The target was a penicillin-binding C-terminal domain-containing protein from the Bacteroidota/Chlorobiota group. Its site combined strand residues, including I26, A53, A58 and I60, with loop residues such as P24, R55 and E62.

Target sequence: MAPGVAALTAPPDTLRSSATTGTPLIRALPAQLNNKPVSRYVLLEAPALSGVAGRSFAWIPEGTTPGTHDVRFRAQHPNAEPDTLVLRIELTS

Starting nanobody: EVQLVESGGGLVQAGGSLRLSCVASGIISDDNFLAWYRQPPGNERDWVATIYKRSTKYADSVKGRFTVSRDNAKNTLYLQMNSLEPEDTATYYCWDFTREIWGQGTLVTVSS

The two are predicted to dock like this:
Amino acid sequence: MAPGVAALTAPPDTLRSSATTGTPLIRALPAQLNNKPVSRYVLLEAPALSGVAGRSFAWIPEGTTPGTHDVRFRAQHPNAEPDTLVLRIELTS
Amino acid sequence: EVQLVESGGGLVQAGGSLRLSCVASGIISDDNFLAWYRQPPGNERDWVATIYKRSTKYADSVKGRFTVSRDNAKNTLYLQMNSLEPEDTATYYCWDFTREIWGQGTLVTVSS
Repeated sequence: MAPGVAALTAPPDTLRSSATTGTPLIRALPAQLNNKPVSRYVLLEAPALSGVAGRSFAWIPEGTTPGTHDVRFRAQHPNAEPDTLVLRIELTS
Repeated sequence: EVQLVESGGGLVQAGGSLRLSCVASGIISDDNFLAWYRQPPGNERDWVATIYKRSTKYADSVKGRFTVSRDNAKNTLYLQMNSLEPEDTATYYCWDFTREIWGQGTLVTVSS
């Protein structure tokens, strides 16, 4: 492992959740990111049958292979550049 | 276009019960991912309960007190709320993830 990479590969804003195939997932998203309020979350990379509702992520993991699934969001701030949030989901059968 | 209309909200004392209804103008089936959310004053909409096929799930704050159910013949989603607390005060919305639509909300006020 490259030593300096640990600081560069330190996880960005990454949340973790578990889900089971055939059962919906709802996950609350943070109201703040990097000490800045989030006005809106926008999906960048997401599985089928997923979306943002209110301040939450919703997913119906039907037809999706078990394993690790990363969902990427752009977090918009009122007066600042957007941030990226990753939600890492461990999907089991 | 399908619309969702919530009803059954009102003023209730702590410890009381209310049953909310959400009537859809279109067909509700087991394949619809349906949920109740609530928005406390000055806050974002928070998830409360979900029903999809035979699976139901609840936010920790309402487990054991709230029950979500569906009557497909009446195109209606229900939320039975028991042992209400002042912290349950919010506008309650039904949400159909499948159609990506929200209802207009019904206000629940729980007095101490």

Every structure and binding effect here was computed, not measured. Each mutant was built on, and compared with, the best design so far, called the reference. Numbering is sequential along each chain, and residues belong to the binder unless marked as the target's.

## Mutant 1

The first edits were F33->H + S55->E. F33, in CDR1, lay against target P24, I26 and I60, while S55, in CDR2, grazed target T23. The pair's predicted affinity trailed the reference's by far. No reliable complex emerged, perhaps because histidine was too polar for this hydrophobic patch, though the glutamate could also have been responsible.

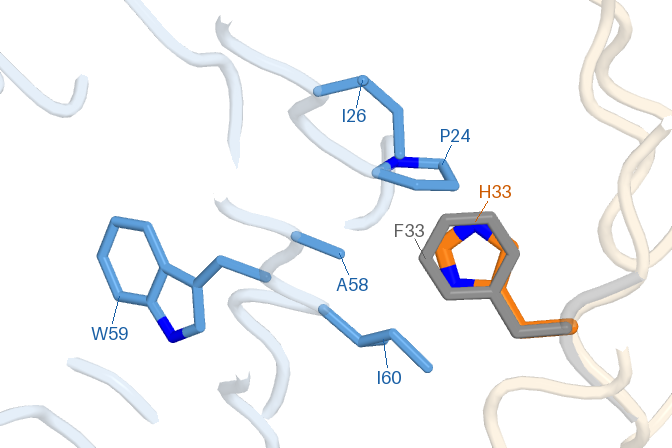
F33->H overlaid on the reference pose near target P24, I26 and I60, with the old side chain gray, the new orange and the target blue. In every panel, a dashed line is a polar contact in that particular model; only those that persist from model to model count as bonds in the text.

## Mutant 2

In Y52->M + F97->Q, Y52 (CDR2) had touched target P24 and I60 and hydrogen-bonded to target E62; F97 (CDR3) had covered target L49, S50, A58 and I60. These edits greatly weakened predicted binding. The binder could not be placed with confidence, plausibly for want of two rings over largely nonpolar surface.

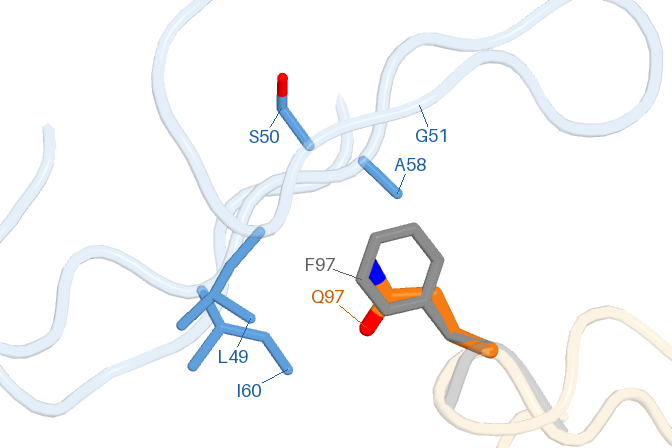
F97->Q overlaid on the reference pose near target L49, S50, A58 and I60.

## Mutant 3

T50->Y + Y52->W changed CDR2, where T50 skimmed target I26 and Y52 contacted target P24, I60 and E62. This variant was expected to bind more strongly and became the reference. Y50 rested on target P24 and I26 and hydrogen-bonded to the proline's backbone, while W52 kept the nonpolar contacts. The added ring probably outweighed the losses, which included hydrogen bonds to target E62 and S56.

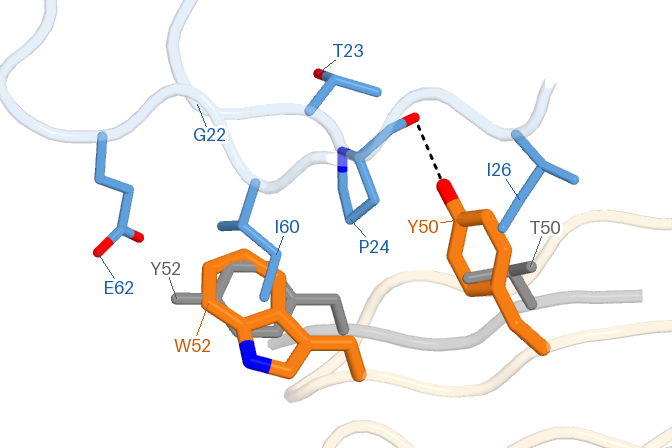
T50->Y + Y52->W beside target P24, I26, I60 and E62.

## Mutant 4

F33->R + S55->D replaced a ring on target P24 and I60 and a serine at the edge of target P24. The pair was likely very detrimental to binding. No dependable pose was found. Charge on a hydrophobic patch may have been costly, but an acid at 55 again confounded the result.

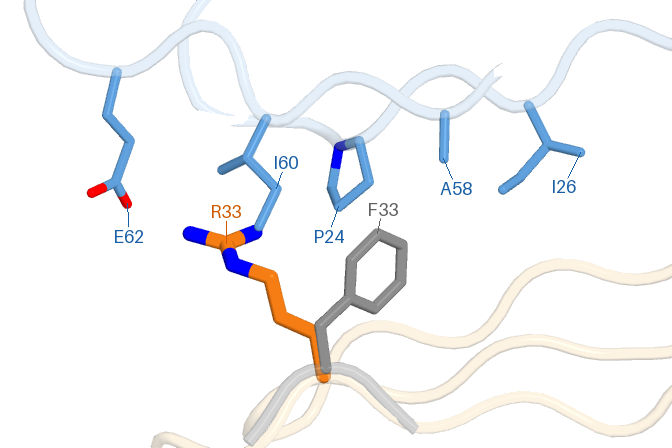
F33->R overlaid on the reference pose near target P24, I26 and I60.

## Mutant 5

S55->K altered only that serine bordering target P24. Its computed affinity exceeded the reference's, so it was carried forward. The lysine lay along target T23 and hydrogen-bonded to it and to the backbone of target G22, while F97 regained target I60. Longer reach toward the loop probably helped.

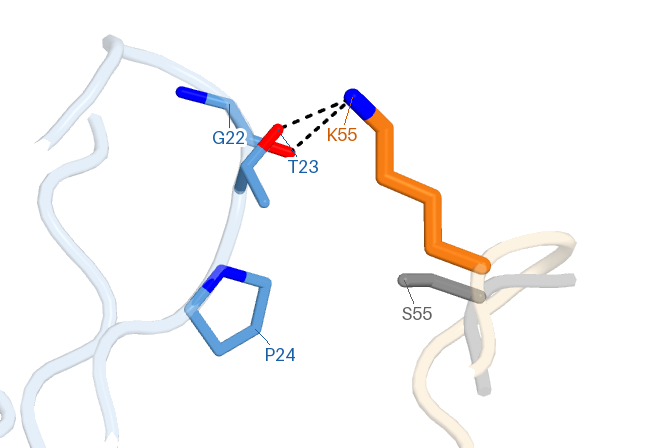
S55->K beside target G22, T23 and P24.

## Mutant 6

In W52->I + W95->L, W52 had spanned target P24, I60 and E62, and W95 (CDR3) had met target A53. The edits sharply weakened modelled binding. L95 kept its contact, but I52 reached only target I60, and the backbone hydrogen bonds from Y50 to target P24 and R45 to target R55 disappeared. Isoleucine may have been too small to support the target loop.

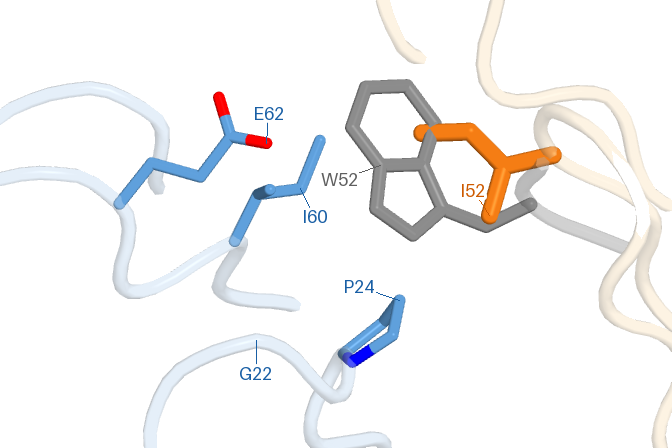
W52->I beside target P24, I60 and E62.

## Mutant 7

K53->R + K55->T exchanged two CDR2 lysines, one salt-bridged to target E62, the other hydrogen-bonded to target G22 and T23. Binding was predicted to be stronger, making this the reference. R53 preserved the bridge, whereas T55 only brushed target T23. Arginine may pair better with glutamate, but the contacts did not explain the gain.

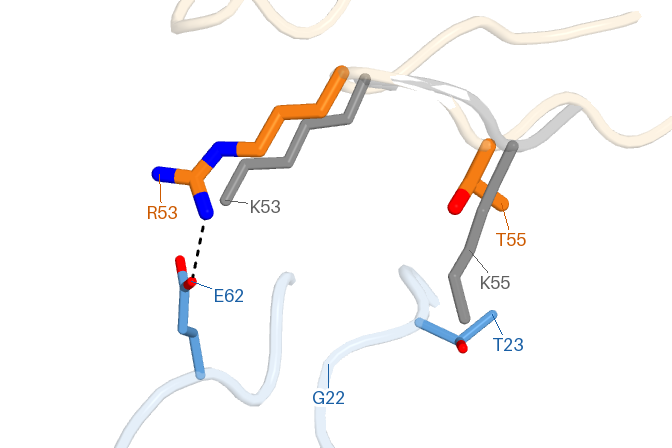
K53->R + K55->T beside target G22, T23 and E62.

## Mutant 8

Y50->T removed the ring that sat on target P24 and I26 and hydrogen-bonded to the proline's backbone. It was likely highly detrimental to binding. Threonine reached only target I26, suggesting that tyrosine's hold on the proline mattered.

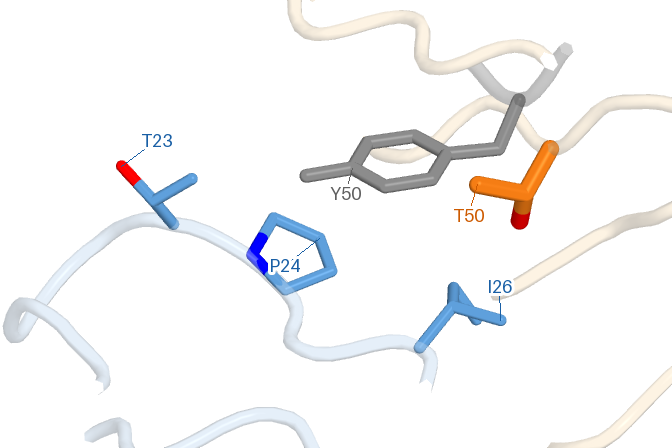
Y50->T beside target P24 and I26.

## Mutant 9

In T55->L + F97->V, T55 had grazed target T23, and F97 had covered target L49, S50, G51, A58 and I60. Predicted affinity fell far below the reference's. L55 made only glancing contacts, and V97 scarcely reached target A58. W95 gained contacts, but apparently could not replace the lost ring.

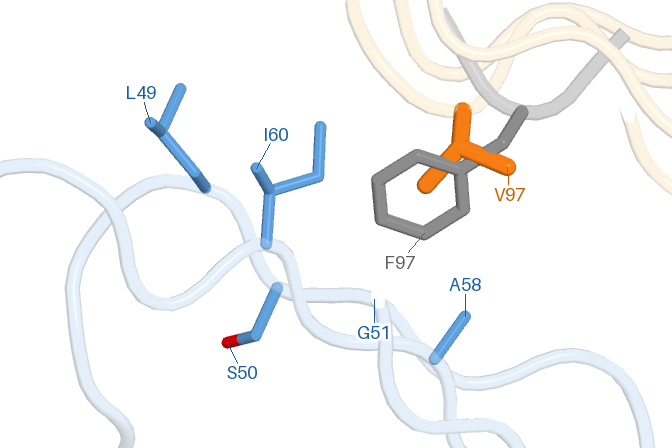
F97->V beside target L49, S50, G51, A58 and I60.

## Mutant 10

Y50->F + F97->L removed the hydroxyl from the ring on target P24 and I26, and shrank the residue spanning target L49 to I60. The edits weakened predicted binding. F50 kept its nonpolar contacts without the hydrogen bond, and L97 lost target L49 and G51. Either loss could have been responsible.

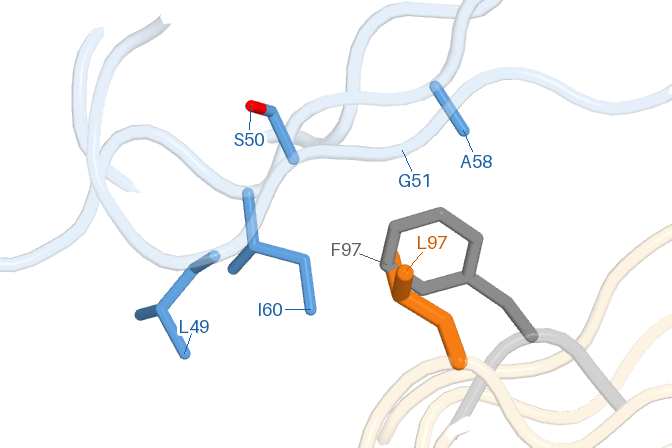
F97->L beside target L49, S50, G51, A58 and I60.

## Mutant 11

Y50->M + F97->L replaced the same two rings, one on target P24 and I26, the other around target A58. This variant was expected to bind far more weakly. M50 touched the same residues as F50 had, also without a hydrogen bond. Only position 50 differed from mutant 10, so a flat ring probably suited the proline better than a flexible chain.

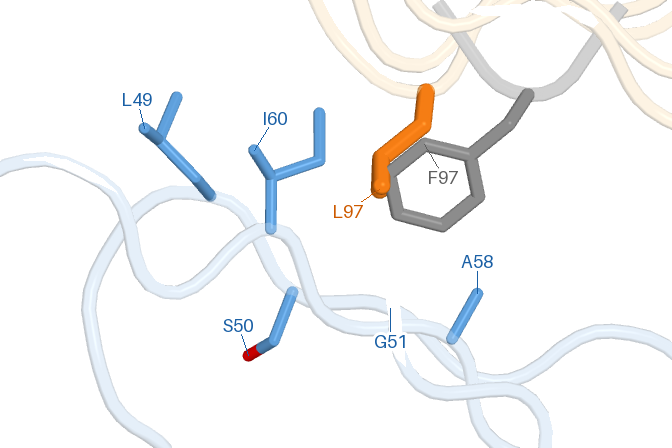
F97->L beside target S50, A58 and I60.

## Mutant 12

In F33->L + Y50->M, both old rings had touched target P24 and I26, with F33 also reaching target I60. The pair was likely detrimental to binding. L33 retained only target I60, and M50 lacked the backbone hydrogen bond. K57 now bonded to the backbone of target P24, perhaps compensating in part.

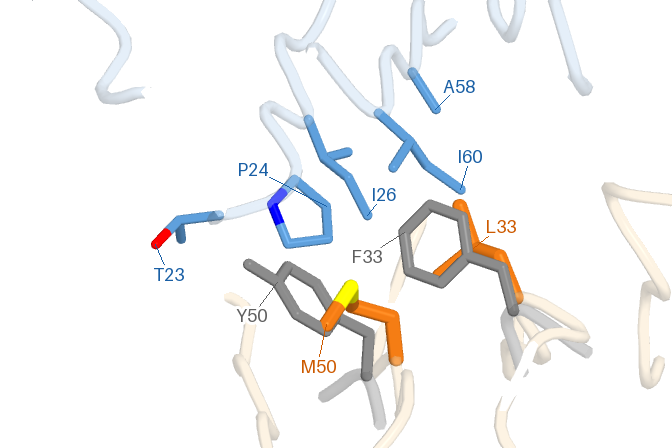
F33->L + Y50->M beside target P24, I26 and I60.

## Mutant 13

F33->L + W52->F trimmed two residues sharing target P24 and I60; F33 also touched target I26. Modelled affinity surpassed the reference's, and both edits were kept. L33 and F52 each still contacted target P24 and I60. The smaller pair may have fitted more comfortably beside Y50, though no new contact accounted for the gain.

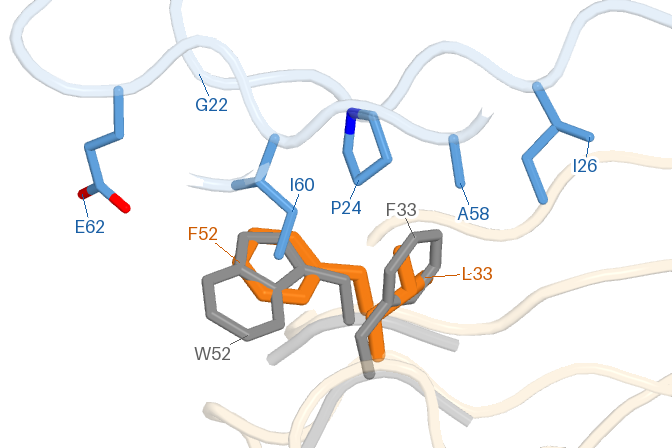
F33->L + W52->F beside target P24, I26 and I60.

## Mutant 14

Y50->T + F52->W changed two rings on target P24, with Y50 also touching target I26 and F52 target I60. The edits greatly weakened predicted binding. T50 only skimmed target I26, and W52 met target I60 and E62. Neither held the proline, a likely cause.

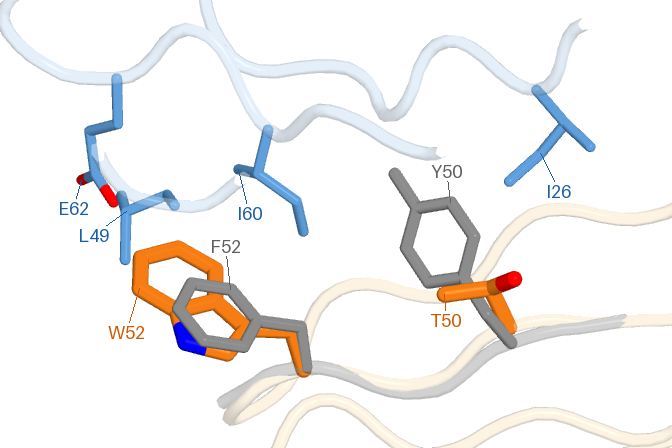
Y50->T + F52->W near target I26, I60 and E62, with the old binder overlaid on the new pose.

## Mutant 15

In L33->N + K57->I, L33 had rested on target P24 and I60, and K57 (CDR2) had brushed target T23. Much weaker binding was predicted. The binder shifted: I57 met target P24 and I26, N33 made only faint contacts, Y50 lost its hydrogen bond and F52 left the proline. Polarity at 33 or new hydrophobic contact at 57 may have displaced it.

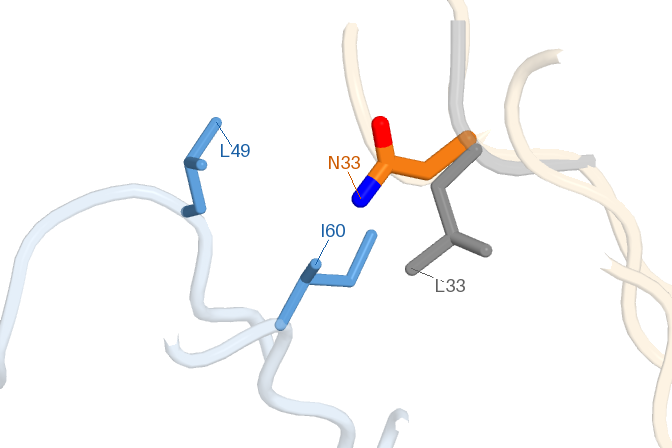
L33->N near target L49 and I60, with the old binder overlaid on the new pose.

## Mutant 16

F52->V shortened the side chain bridging target P24 and I60. It was likely very harmful to binding. No credible complex was obtained, suggesting that hydrophobicity without a ring's reach was insufficient here.

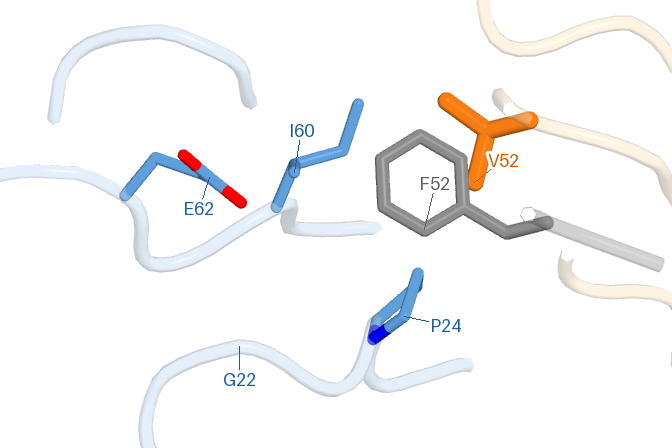
F52->V near target P24, I60 and E62.

## Mutant 17

Y50->T again replaced the tyrosine on target P24 and I26, now alongside L33 and F52. Its predicted affinity lagged far behind the reference's. T50 touched only target I26, and a new K57 hydrogen bond to the backbone of target P24 seemed a poor substitute for tyrosine.

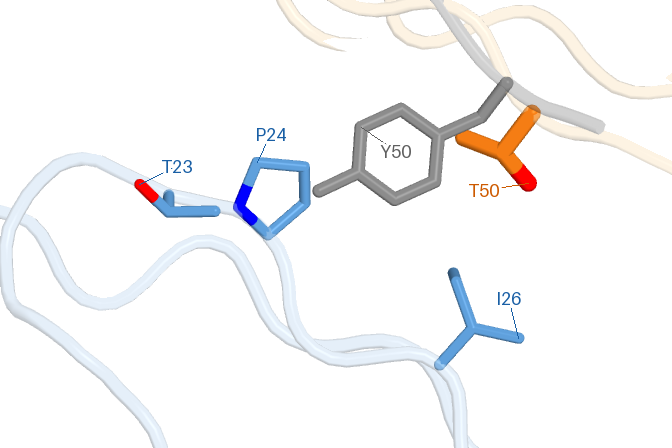
Y50->T near target T23, P24 and I26.

## Mutant 18

In F52->W + K57->M, F52 had contacted target P24 and I60, while K57 had grazed target T23. The edits weakened computed binding. Both replacements touched the same residues as before, leaving the decline unexplained.

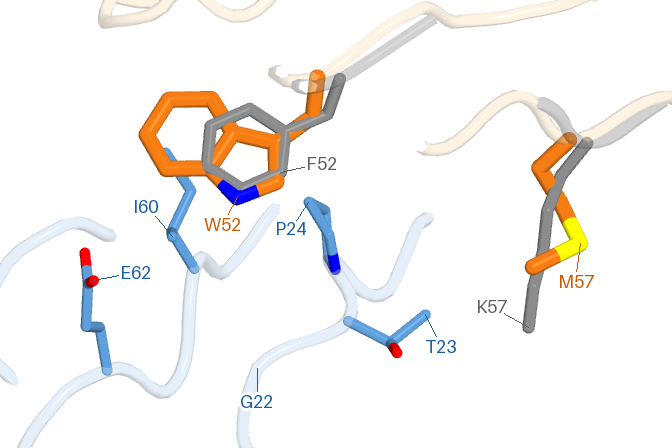
F52->W + K57->M beside target T23, P24 and I60.

## Mutant 19

Y50->D put an acid in place of the ring on target P24 and I26. The variant was expected to bind more weakly. D50 kept only target I26, and K57 bonded to the backbone of target P24. Losing the proline contact probably hurt, but the contacts did not show why aspartate cost less than threonine.

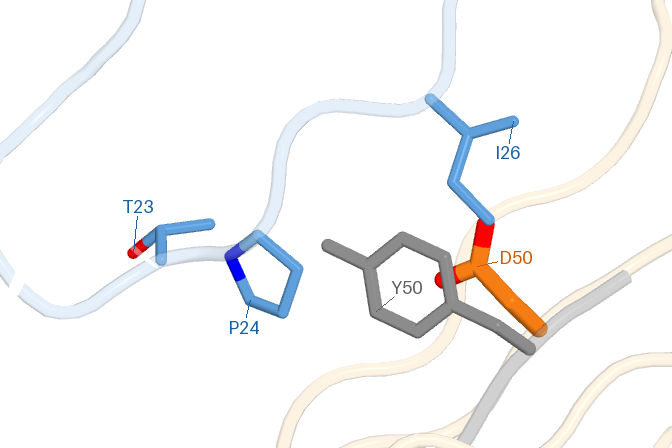
Y50->D beside target P24 and I26.

## What the target wanted

The best design was mutant 13, predicted to bind far better than the start, with a confidently modelled interface. It carried F33->L + T50->Y + Y52->F + K53->R + S55->T.

Final nanobody: EVQLVESGGGLVQAGGSLRLSCVASGIISDDNLLAWYRQPPGNERDWVAYIFRRTTKYADSVKGRFTVSRDNAKNTLYLQMNSLEPEDTATYYCWDFTREIWGQGTLVTVSS

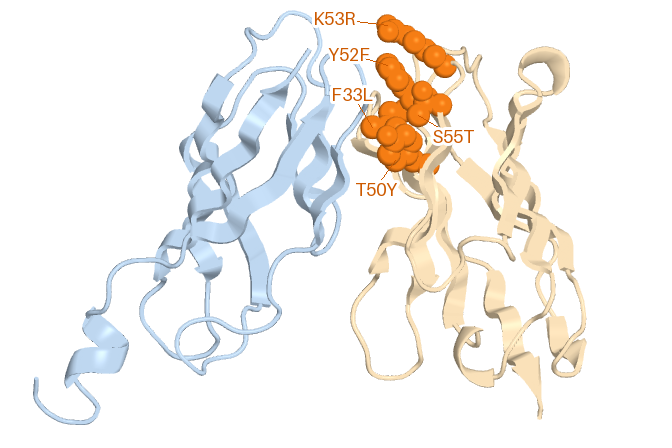
The final complex, with the target pale blue, the binder pale orange and side chains that differ from the start as orange spheres.

The predictions favored a hydrophobic cluster over target P24, I26 and I60: tyrosine at 50, supplying a ring and a backbone hydrogen bond, an aromatic at 52, and a nonpolar residue at 33, with L33 and F52 the best pairing. They also favored keeping F97 across target L49, S50, A58 and I60, although it was never edited alone.

Around this core, R53 paired with target E62 and framework E44 with target R55. W47 met target I26, and Y37, W95 and W102 surrounded target A53. Position 55 accepted lysine or threonine.

The clearest things to avoid were small side chains at 50 and 52. Polar residues at 33, acids at 55 and non-aromatic residues at 97 also fared poorly in the predictions, but only in combination with other edits.